Side-chain substitutions in a minibinder against an isoleucine patch superfamily enzyme

A loop methionine lies at the center of the binding site on the target, an isoleucine patch superfamily enzyme (carbonic anhydrase/acetyltransferase) from Eubacteriales. Polar loops lie to one side of it and a largely hydrophobic strand and helix surface to the other. The binder is a 73-residue minibinder that presents two helices and their connecting loop.

Target sequence: MSQTMKKPQIAGNVFLADGCKVLGEVEIGEHSSVWYNSVIRGDLAKIQIGEYTNIQDLVTIHVNGNQPVIIEDHVTVGHSAIVHGCTIRKGSLVGMGAIVLDGAVINEETSIAAGAIVPGNKTYPPRVMLMGVPARVVRELTESEVQALYETAERYAQKARDAKLADNID

Starting design: GDDDEDDDELEEFFRLFREFVRAQARTARRHFRAIAENADFSEEELRDAFEDFADDFEIQLRMFANYLEELRN

This is the structural model for those sequences.
């Protein structure tokens, strides 16, 4: 046995930037990307990452036993964020440097402000802005704000494809 | 009346905004250091990286602006 961990299952068009580490029971769907120096480690439970989801620079995604990570489609996980043992549903944004702890459930199309700390074992409604330490719902998002979250994720999917093509030139 | 509750909400807004700006500054330093230490980025790729960071910051900044507008109305 090479490492007692399952190997990641990563779709062929996923961009994996230099310095990132993807280890253990990890699934990454099509058009997703993992950027510089991020660590995704599914050694104690599964990490499932959907399609069109971007994991930006210096992100840590890790799990506890019986505390998997589920990150759905069109999610943006901002630079330096920590996602640990929690669920982040489609279209959501984890702001730069935010921390989301074990058992938290971030429902659809929700924005977590930069630097917020989302306590564990809490479930939040969809389409809200979460802010602060500890994070709280401060208001509902508008339709245009939700659309901007999806547009951000789609833009990153295109940037990832461009980055893969640039690496193949020369 | 209820003016004290409105003042508390506005003070909380500015507290949250200050923490957002501080988190943004810390993250920016790490982000651009990682870019500078990694890969031969072309001038176009460097420009794109700055634009990406600015766009991510802008989406949350707009949410803060909208939040402030709601508190004032």
């Amino acid at each position: 046995m090479s490492q007692t961990m399952k190997k990641p299952q990563i779709a062929g068009n996923v961009f994996l930037a230099d310095g990132c580490k993807v280890l253990g029971e990890v699934e990454i769907g099509e058009h997703s990307s993992v950027w510089y120096n991020s660590v995704i480690r599914g050694d104690l439970a599964k990490i499932q990452i959907g399609e069109y989801t971007n994991i930006q620079d210096l992100v840590t995604i890790h799990v506890n036993g019986n505390q998997p990570v589920i990150i759905e489609d069109h999610v943006t996980v901002g630079h330096s964020a920590i996602v640990h043992g929690c669920t982040i549903r489609k279209g959501s944004l984890v702001g730069m440097g935010a921390i989301v702890l074990d058992g938290a459930v971030i429902n659809e199309e929700t924005s977590i402000a930069a630097g917020a700390i989302v306590p564990g074992n809490k479930t939040y409604p969809p389409r809200v802005m979460l802010m602060g330490v500890p994070a709280r719902v401060v208001r509902e998002l508008t339709e245009s704000e939700v659309q901007a979250l999806y547009e951000t994720a789609e833009r990153y999917a295109q940037k990832a494809r461009d980055a893969k093509l640039a690496d193949n030139i020369d | 009346g209820d003016d004290d509750e409105d003042d508390d909400e506005l003070e909380e807004f500015f507290r949250l905004f200050r923490e957002f700006v501080r988190a943004q500054a810390r993250t920016a330093r790490r982000h651009f250091r990682a870019i500078a230490e990694n890969a031969d980025f072309s001038e176009e790729e460097l420009r794109d990286a700055f634009e990406d960071f600015a766009d991510d910051f802008e989406i949350q900044l707009r949410m803060f602006a909208n939040y402030l507008e709601e508190l004032r109305n």

All structures and effects described here are predicted by a model, not measured, and may not reflect real binding. Each variant carries substitutions in the binder and is compared with the working design, the best one up to that point.

The first variant combines L16K, D52M and E70T. L16, in helix 1, rests on target M131. In helix 2, D52 forms salt bridges with target R155 and K159, and E70 lies against target R139. Together the substitutions are predicted to disfavor binding, and the starting design is kept. The variant cannot be placed reliably on the target. A charged lysine beside a methionine is a plausible cost, though any of the three changes could contribute.

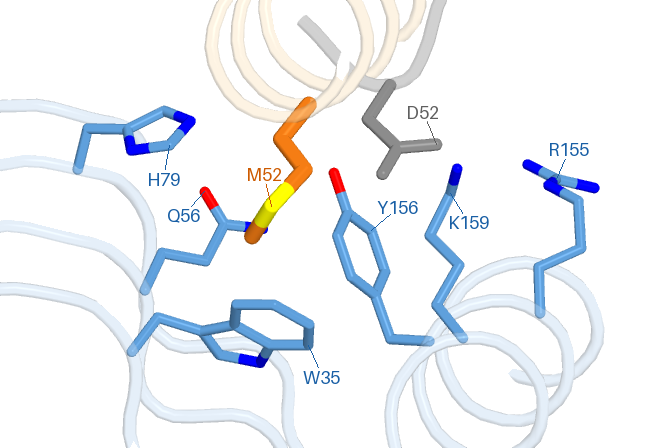
D52M near target R155, Y156 and K159, with the old side chain gray, the new one orange and target residues blue. Only one of the repeated predictions is pictured each time, with dashes for its possible hydrogen bonds; the text counts only contacts that most of the models share.

L16K is next paired with N66Q, in helix 2, where the asparagine hydrogen-bonds to target E145. The prediction is that binding goes down, and the pair is dropped. Again no dependable complex emerges. The shared L16K suggests that M131 prefers a nonpolar neighbor, although this substitution is never tested alone.

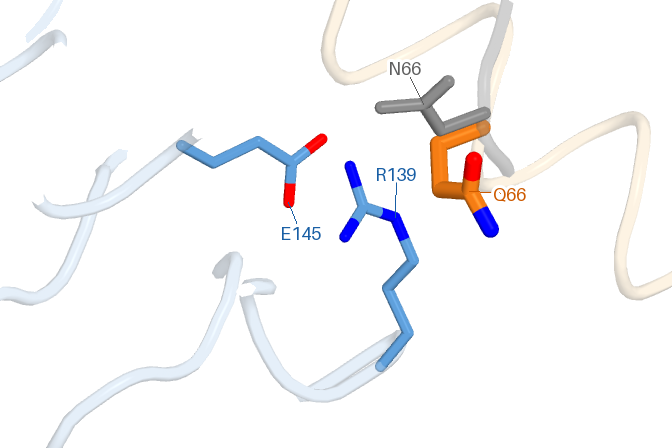
N66Q with target R139 and E145.

F41I alters the loop residue that lies on target Y36. It comes with Q60V in helix 2, where the glutamine touches target L93 and A113 and hydrogen-bonds to the A114 backbone. We would expect weaker binding than the working design's, so neither is retained. The binding mode is uncertain, but isoleucine lacks the ring that met Y36, and valine's side chain cannot form hydrogen bonds.

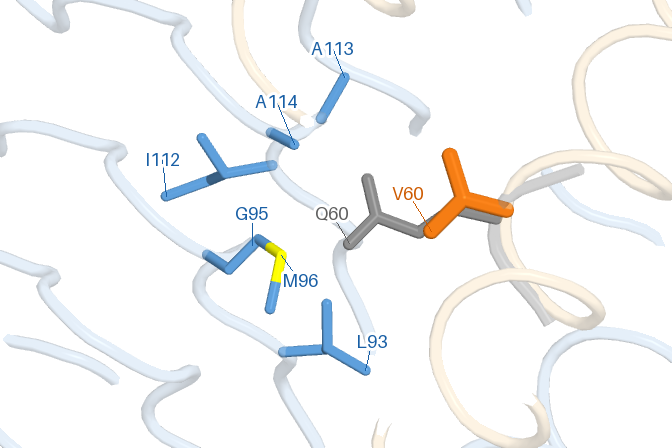
Q60V with target L93, G95, M96, A113 and A114.

I59F, Q60E and F64H all fall in helix 2. I59 sits against target A148 and L149, Q60 bonds to the target's A114 backbone, and F64 covers target M129 and M131. Following these substitutions, the binder is predicted to bind much more strongly, and the variant becomes the working design. F59 and H64 keep their predecessors' partners, while E60 shifts to target G95 and M96 and hydrogen-bonds to the M96 backbone. Elsewhere, binder F13 gains target M131 and binder A34 gains target L58. A carboxylate suits a backbone NH, and phenylalanine may cover the target helix more fully, but the contributions cannot be separated.

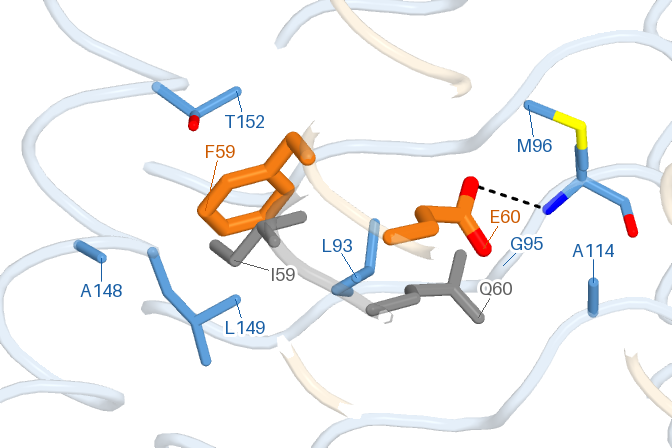
Q60E and I59F with target G95, M96, A114, A148 and L149.

A23E replaces a helix 1 alanine facing target A114, and F57L replaces a helix 2 ring touching target M96. Against the working design, the predicted advantage lies heavily with the working design, which stays. L57 still reaches M96, but E23 meets target G115 instead, and binder T27 loses target H79 and M96. A long, charged side chain in such close quarters may displace helix 1.

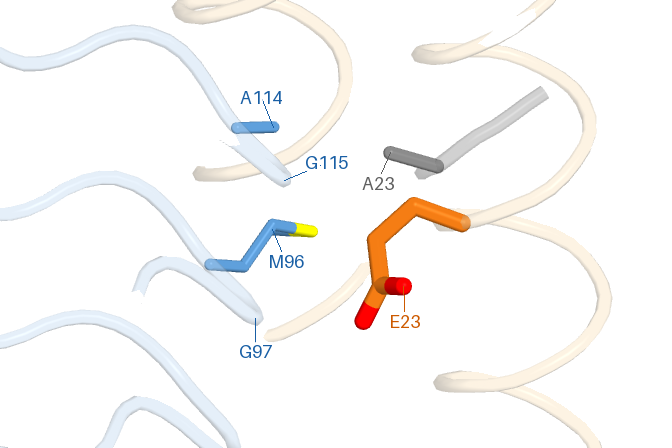
A23E with target M96, A114 and G115.

F20V, F59L and H64W change the residues lying on target A114, on A148 and L149, and on M129 and M131, respectively. The variant is likely a far poorer binder and is set aside. The model finds no convincing placement. The smaller side chains may leave gaps, or tryptophan may crowd the methionines.

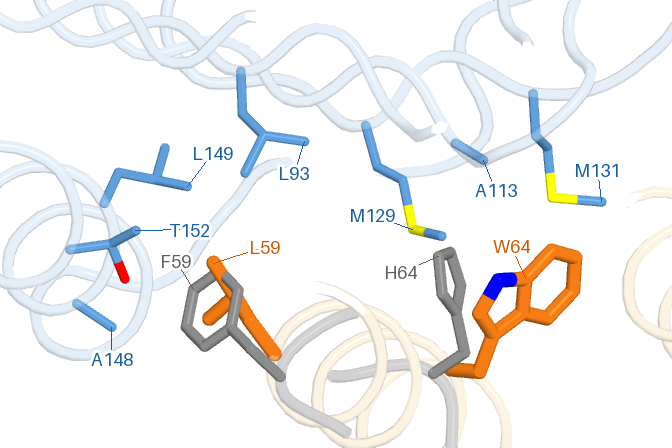
F59L and H64W with target M129, M131, A148 and L149.

F13L and F17L shrink helix 1 residues that respectively rest on and graze target M131. They accompany D56E in helix 2, whose aspartate hydrogen-bonds to target Q56, H79 and Y156. The set is predicted to disfavor binding strongly and is discarded. L13 leaves M131 and just brushes target V138, while L17 remains marginal. E56 keeps the bond to Q56 but loses those to H79 and Y156, suggesting that an extra methylene overshoots this polar pocket.

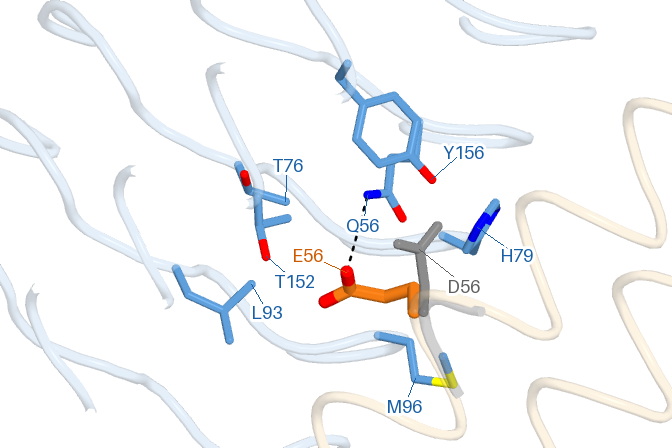
D56E with target Q56, H79, M96 and Y156.

D56Y places a ring at that same hydrogen-bonding position, together with R30F, whose helix 1 arginine only skims target L58 and S80. Binding is predicted to fall sharply, and the working design stands. No trustworthy pose is obtained. Tyrosine is probably too bulky for a pocket that fits aspartate, though R30F may share the responsibility.

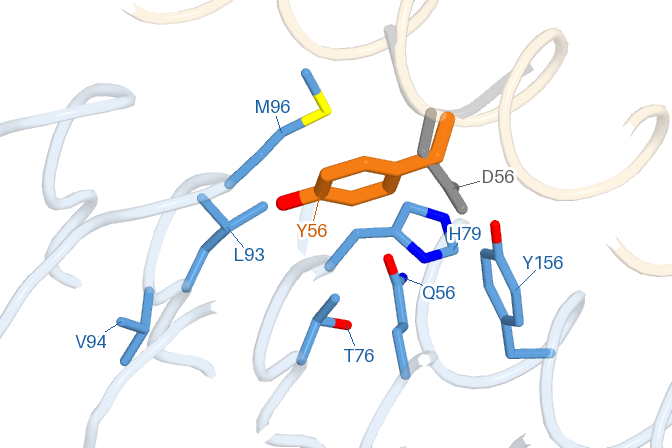
D56Y with target Q56, H79 and Y156.

F41N and A49F both concern target Y36: loop residue F41 lies against it and target D18 and N37, and A49 touches it from helix 2. Expected binding is weaker than the working design's, and the pair is not kept. F49 reaches target Y36 and D57, but N41 makes no lasting contact. The added ring apparently does not compensate for the one removed from the loop.

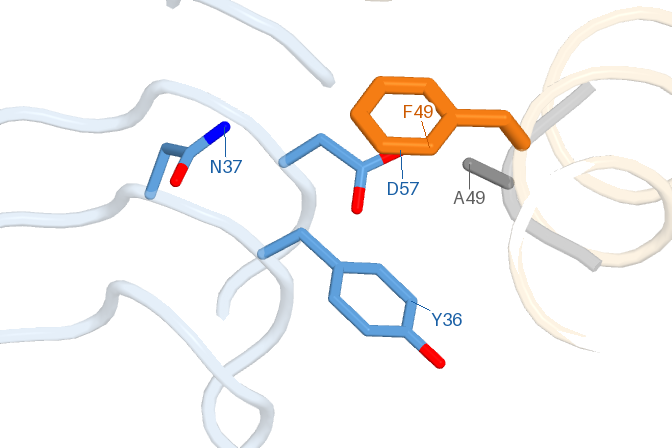
A49F with target Y36, N37 and D57.

A23I enlarges the alanine facing target A114, and E60A removes the carboxylate bonded to the target's M96 backbone. After these changes the binder is predicted to bind much more weakly, so neither carries forward. Its position on the target is unresolved. Crowding at position 23 and loss of the backbone bond are both plausible causes.

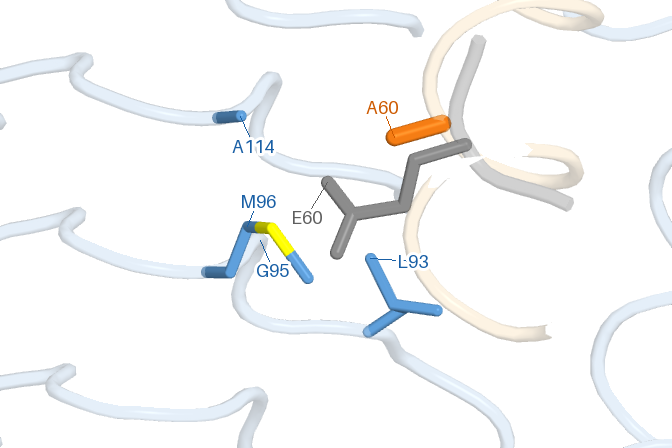
E60A with target G95, M96 and A114.

Q24Y, A49L and E60D alter residues that touch target M96, touch target Y36 and bond to the M96 backbone, respectively. The modelled comparison favors the working design by a wide margin, and it remains unchanged. Y24 stays on M96, L49 leaves Y36 and scarcely meets target D57, and D60 bonds to the target's A114 backbone, as the original glutamine did. Reaching the M96 backbone may require both glutamate's length and its charge.

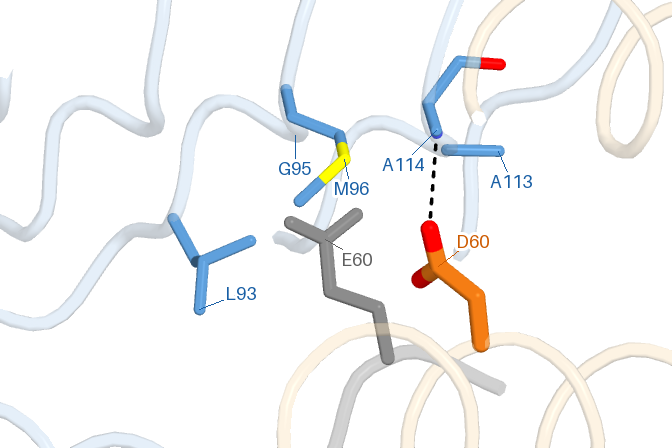
E60D with target G95, M96 and A114.

T27Y replaces the helix 1 threonine lying on target H79 and M96, while H64V replaces the histidine on target M129 and M131. The variant is likely a poorer binder and is not adopted. Y27 hydrogen-bonds to target D57 and H79 and touches L58 and S80, but it leaves M96, and binder F53 loses H79. V64 retains only M131. The new polar bonds may not repay the packing given up.

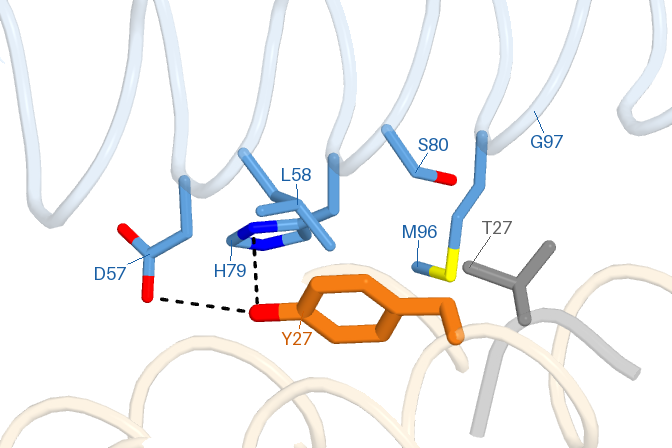
T27Y with target D57, L58, H79, S80 and M96.

H31I and I35V lie late in helix 1. H31 hydrogen-bonds to target D57 and touches L58, whereas I35 only grazes target Y36 and N37. The pair is predicted to disfavor binding markedly and is dropped. I31 rests against target L58 and H79, and V35 loses touch with the target. Isoleucine offers D57 no hydrogen bond, which may be the main cost.

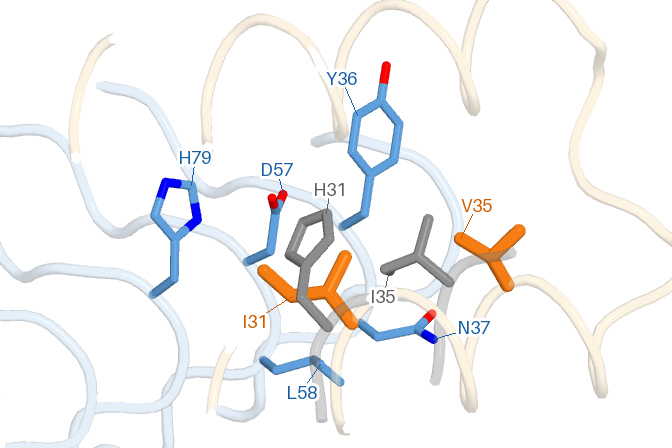
H31I and I35V with target Y36, N37, D57, L58 and H79.

F53L and F59M remove helix 2 rings, one lying on target H79 and M96 and the other on target A148 and L149. The forecast is a steep drop in binding, and both phenylalanines stay. The complex cannot be modelled with confidence. Leucine and methionine are hydrophobic too, so ring size or shape may matter at one or both positions.

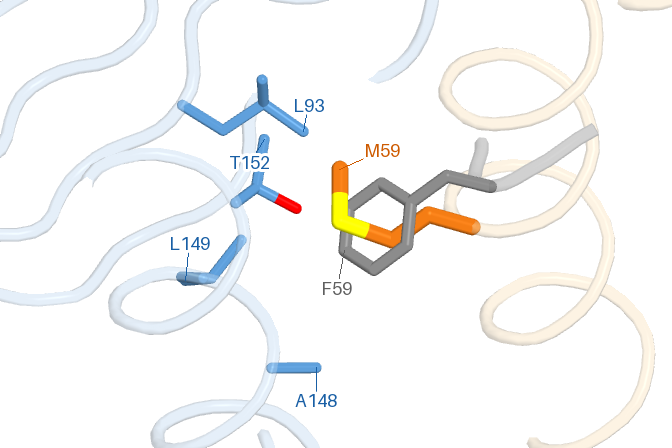
F59M with target L93, A148, L149 and T152.

F41Y adds a hydroxyl to the loop ring that meets target D18, Y36 and N37, and D52T replaces the aspartate paired with target K159. We would expect stronger binding than the working design's, and this variant takes its place. Y41 keeps the ring's contacts and adds hydrogen bonds to the N37 side chain and the backbones of D18 and N37. T52 lies against target Y156 and K159, and binder D48 forms a salt bridge with K159. Tyrosine seems well suited to this partly aromatic, partly polar edge, although D52T may also help.

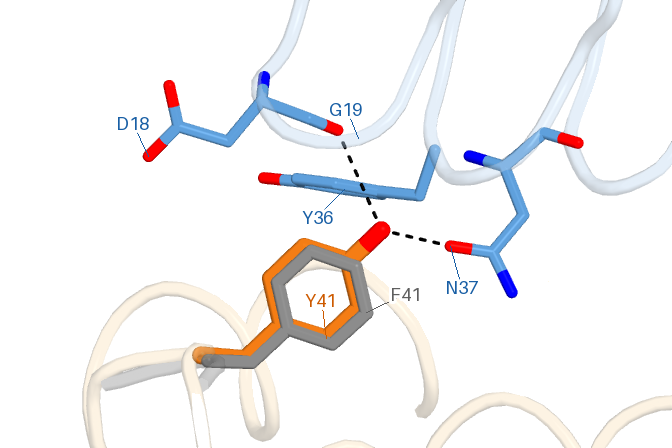
F41Y with target D18, G19, Y36 and N37.

Q24F, A34T and F53L change residues in contact with target M96, with L58, and with H79 and M96, respectively. With them the binder is predicted to bind far more weakly, and none is kept. All three retain their partners and T34 adds target N37, but binder F57 loses M96 and binder F13 loses M131. These modest shifts do not readily explain so large a decline.

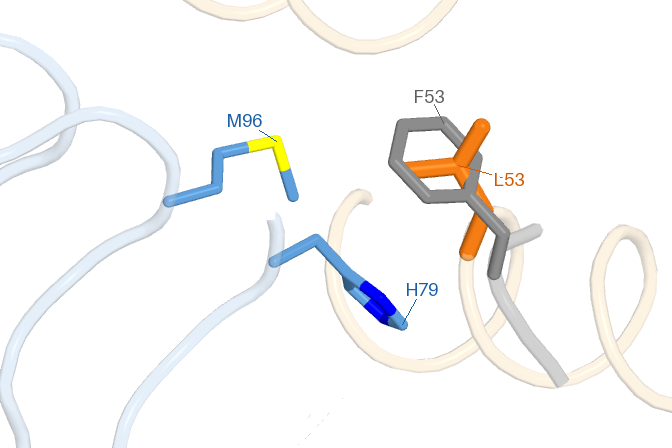
F53L with target H79 and M96.

D8R, N38Q and E44R lie at the periphery. D8 and E44 have no persistent target partner, and loop residue N38 just brushes target N37. In the predicted comparison the working design has the advantage and is retained. R8 and Q38 make no stable contact, while R44 forms salt bridges with target D167 and D170. However, binder E45 now lies near the like-charged D167, and binder D48 loses its bridge to target K159, which may offset the gain.

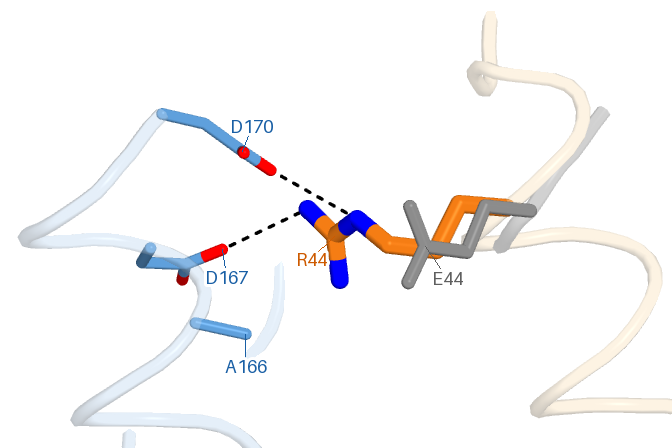
E44R with target A166, D167 and D170.

F20L and F53L replace the rings on target A113 and A114 and on target H79 and M96. The variant is likely a much poorer binder and is set aside. L20 keeps only A114, and L53 only H79. Every variant containing F53L fares much worse in prediction, which points to a need for the ring, though each includes other substitutions.

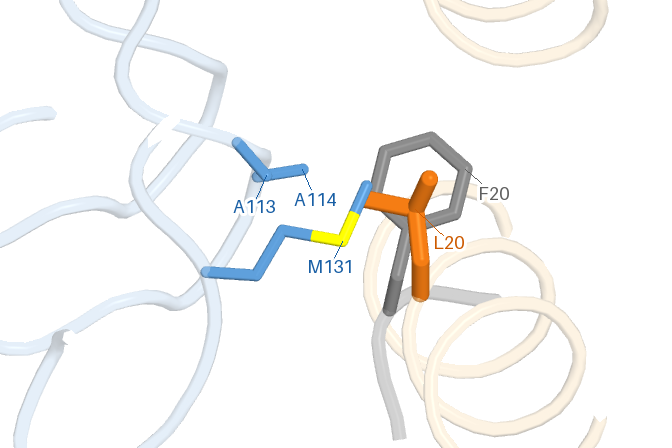
F20L with target A113, A114 and M131.

The best design overall carries I59F, Q60E and F64H, followed by F41Y and D52T. It is predicted to bind far better than the starting design, with a confidently modelled interface.

Final design: GDDDEDDDELEEFFRLFREFVRAQARTARRHFRAIAENADYSEEELRDAFETFADDFEFELRMHANYLEELRN

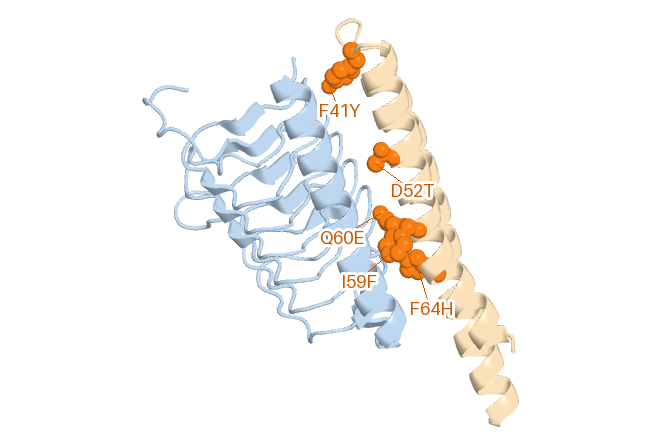
The final complex, with the target pale blue, the binder pale orange and side chains that differ from the start as orange spheres.

The predictions favor a binder that surrounds target M96 with Q24, T27, F53 and F57 and reaches its backbone with a glutamate at position 60. The neighboring polar residues appear to want precisely sized partners: aspartate at binder position 56 for target H79 and Y156, and histidine at 31 for target D57. Rings are favored on the hydrophobic surfaces, with binder F20 on target A113 and A114, F59 on A148 and L149, and H64 on M129 and M131, while binder F13 and L16 add nonpolar cover for M131. At the edge, the predictions favor tyrosine at 41 for target D18, Y36 and N37, with threonine at 52 beside target Y156 and K159.

The changes to avoid are enlarging binder A23, placing lysine at 16, altering the length of D56 or E60, and trading interface rings for aliphatic side chains. Added hydrogen bonds or salt bridges bring no predicted benefit in the variants where established contacts are displaced. Because every variant combines substitutions, these preferences for individual positions remain inferences.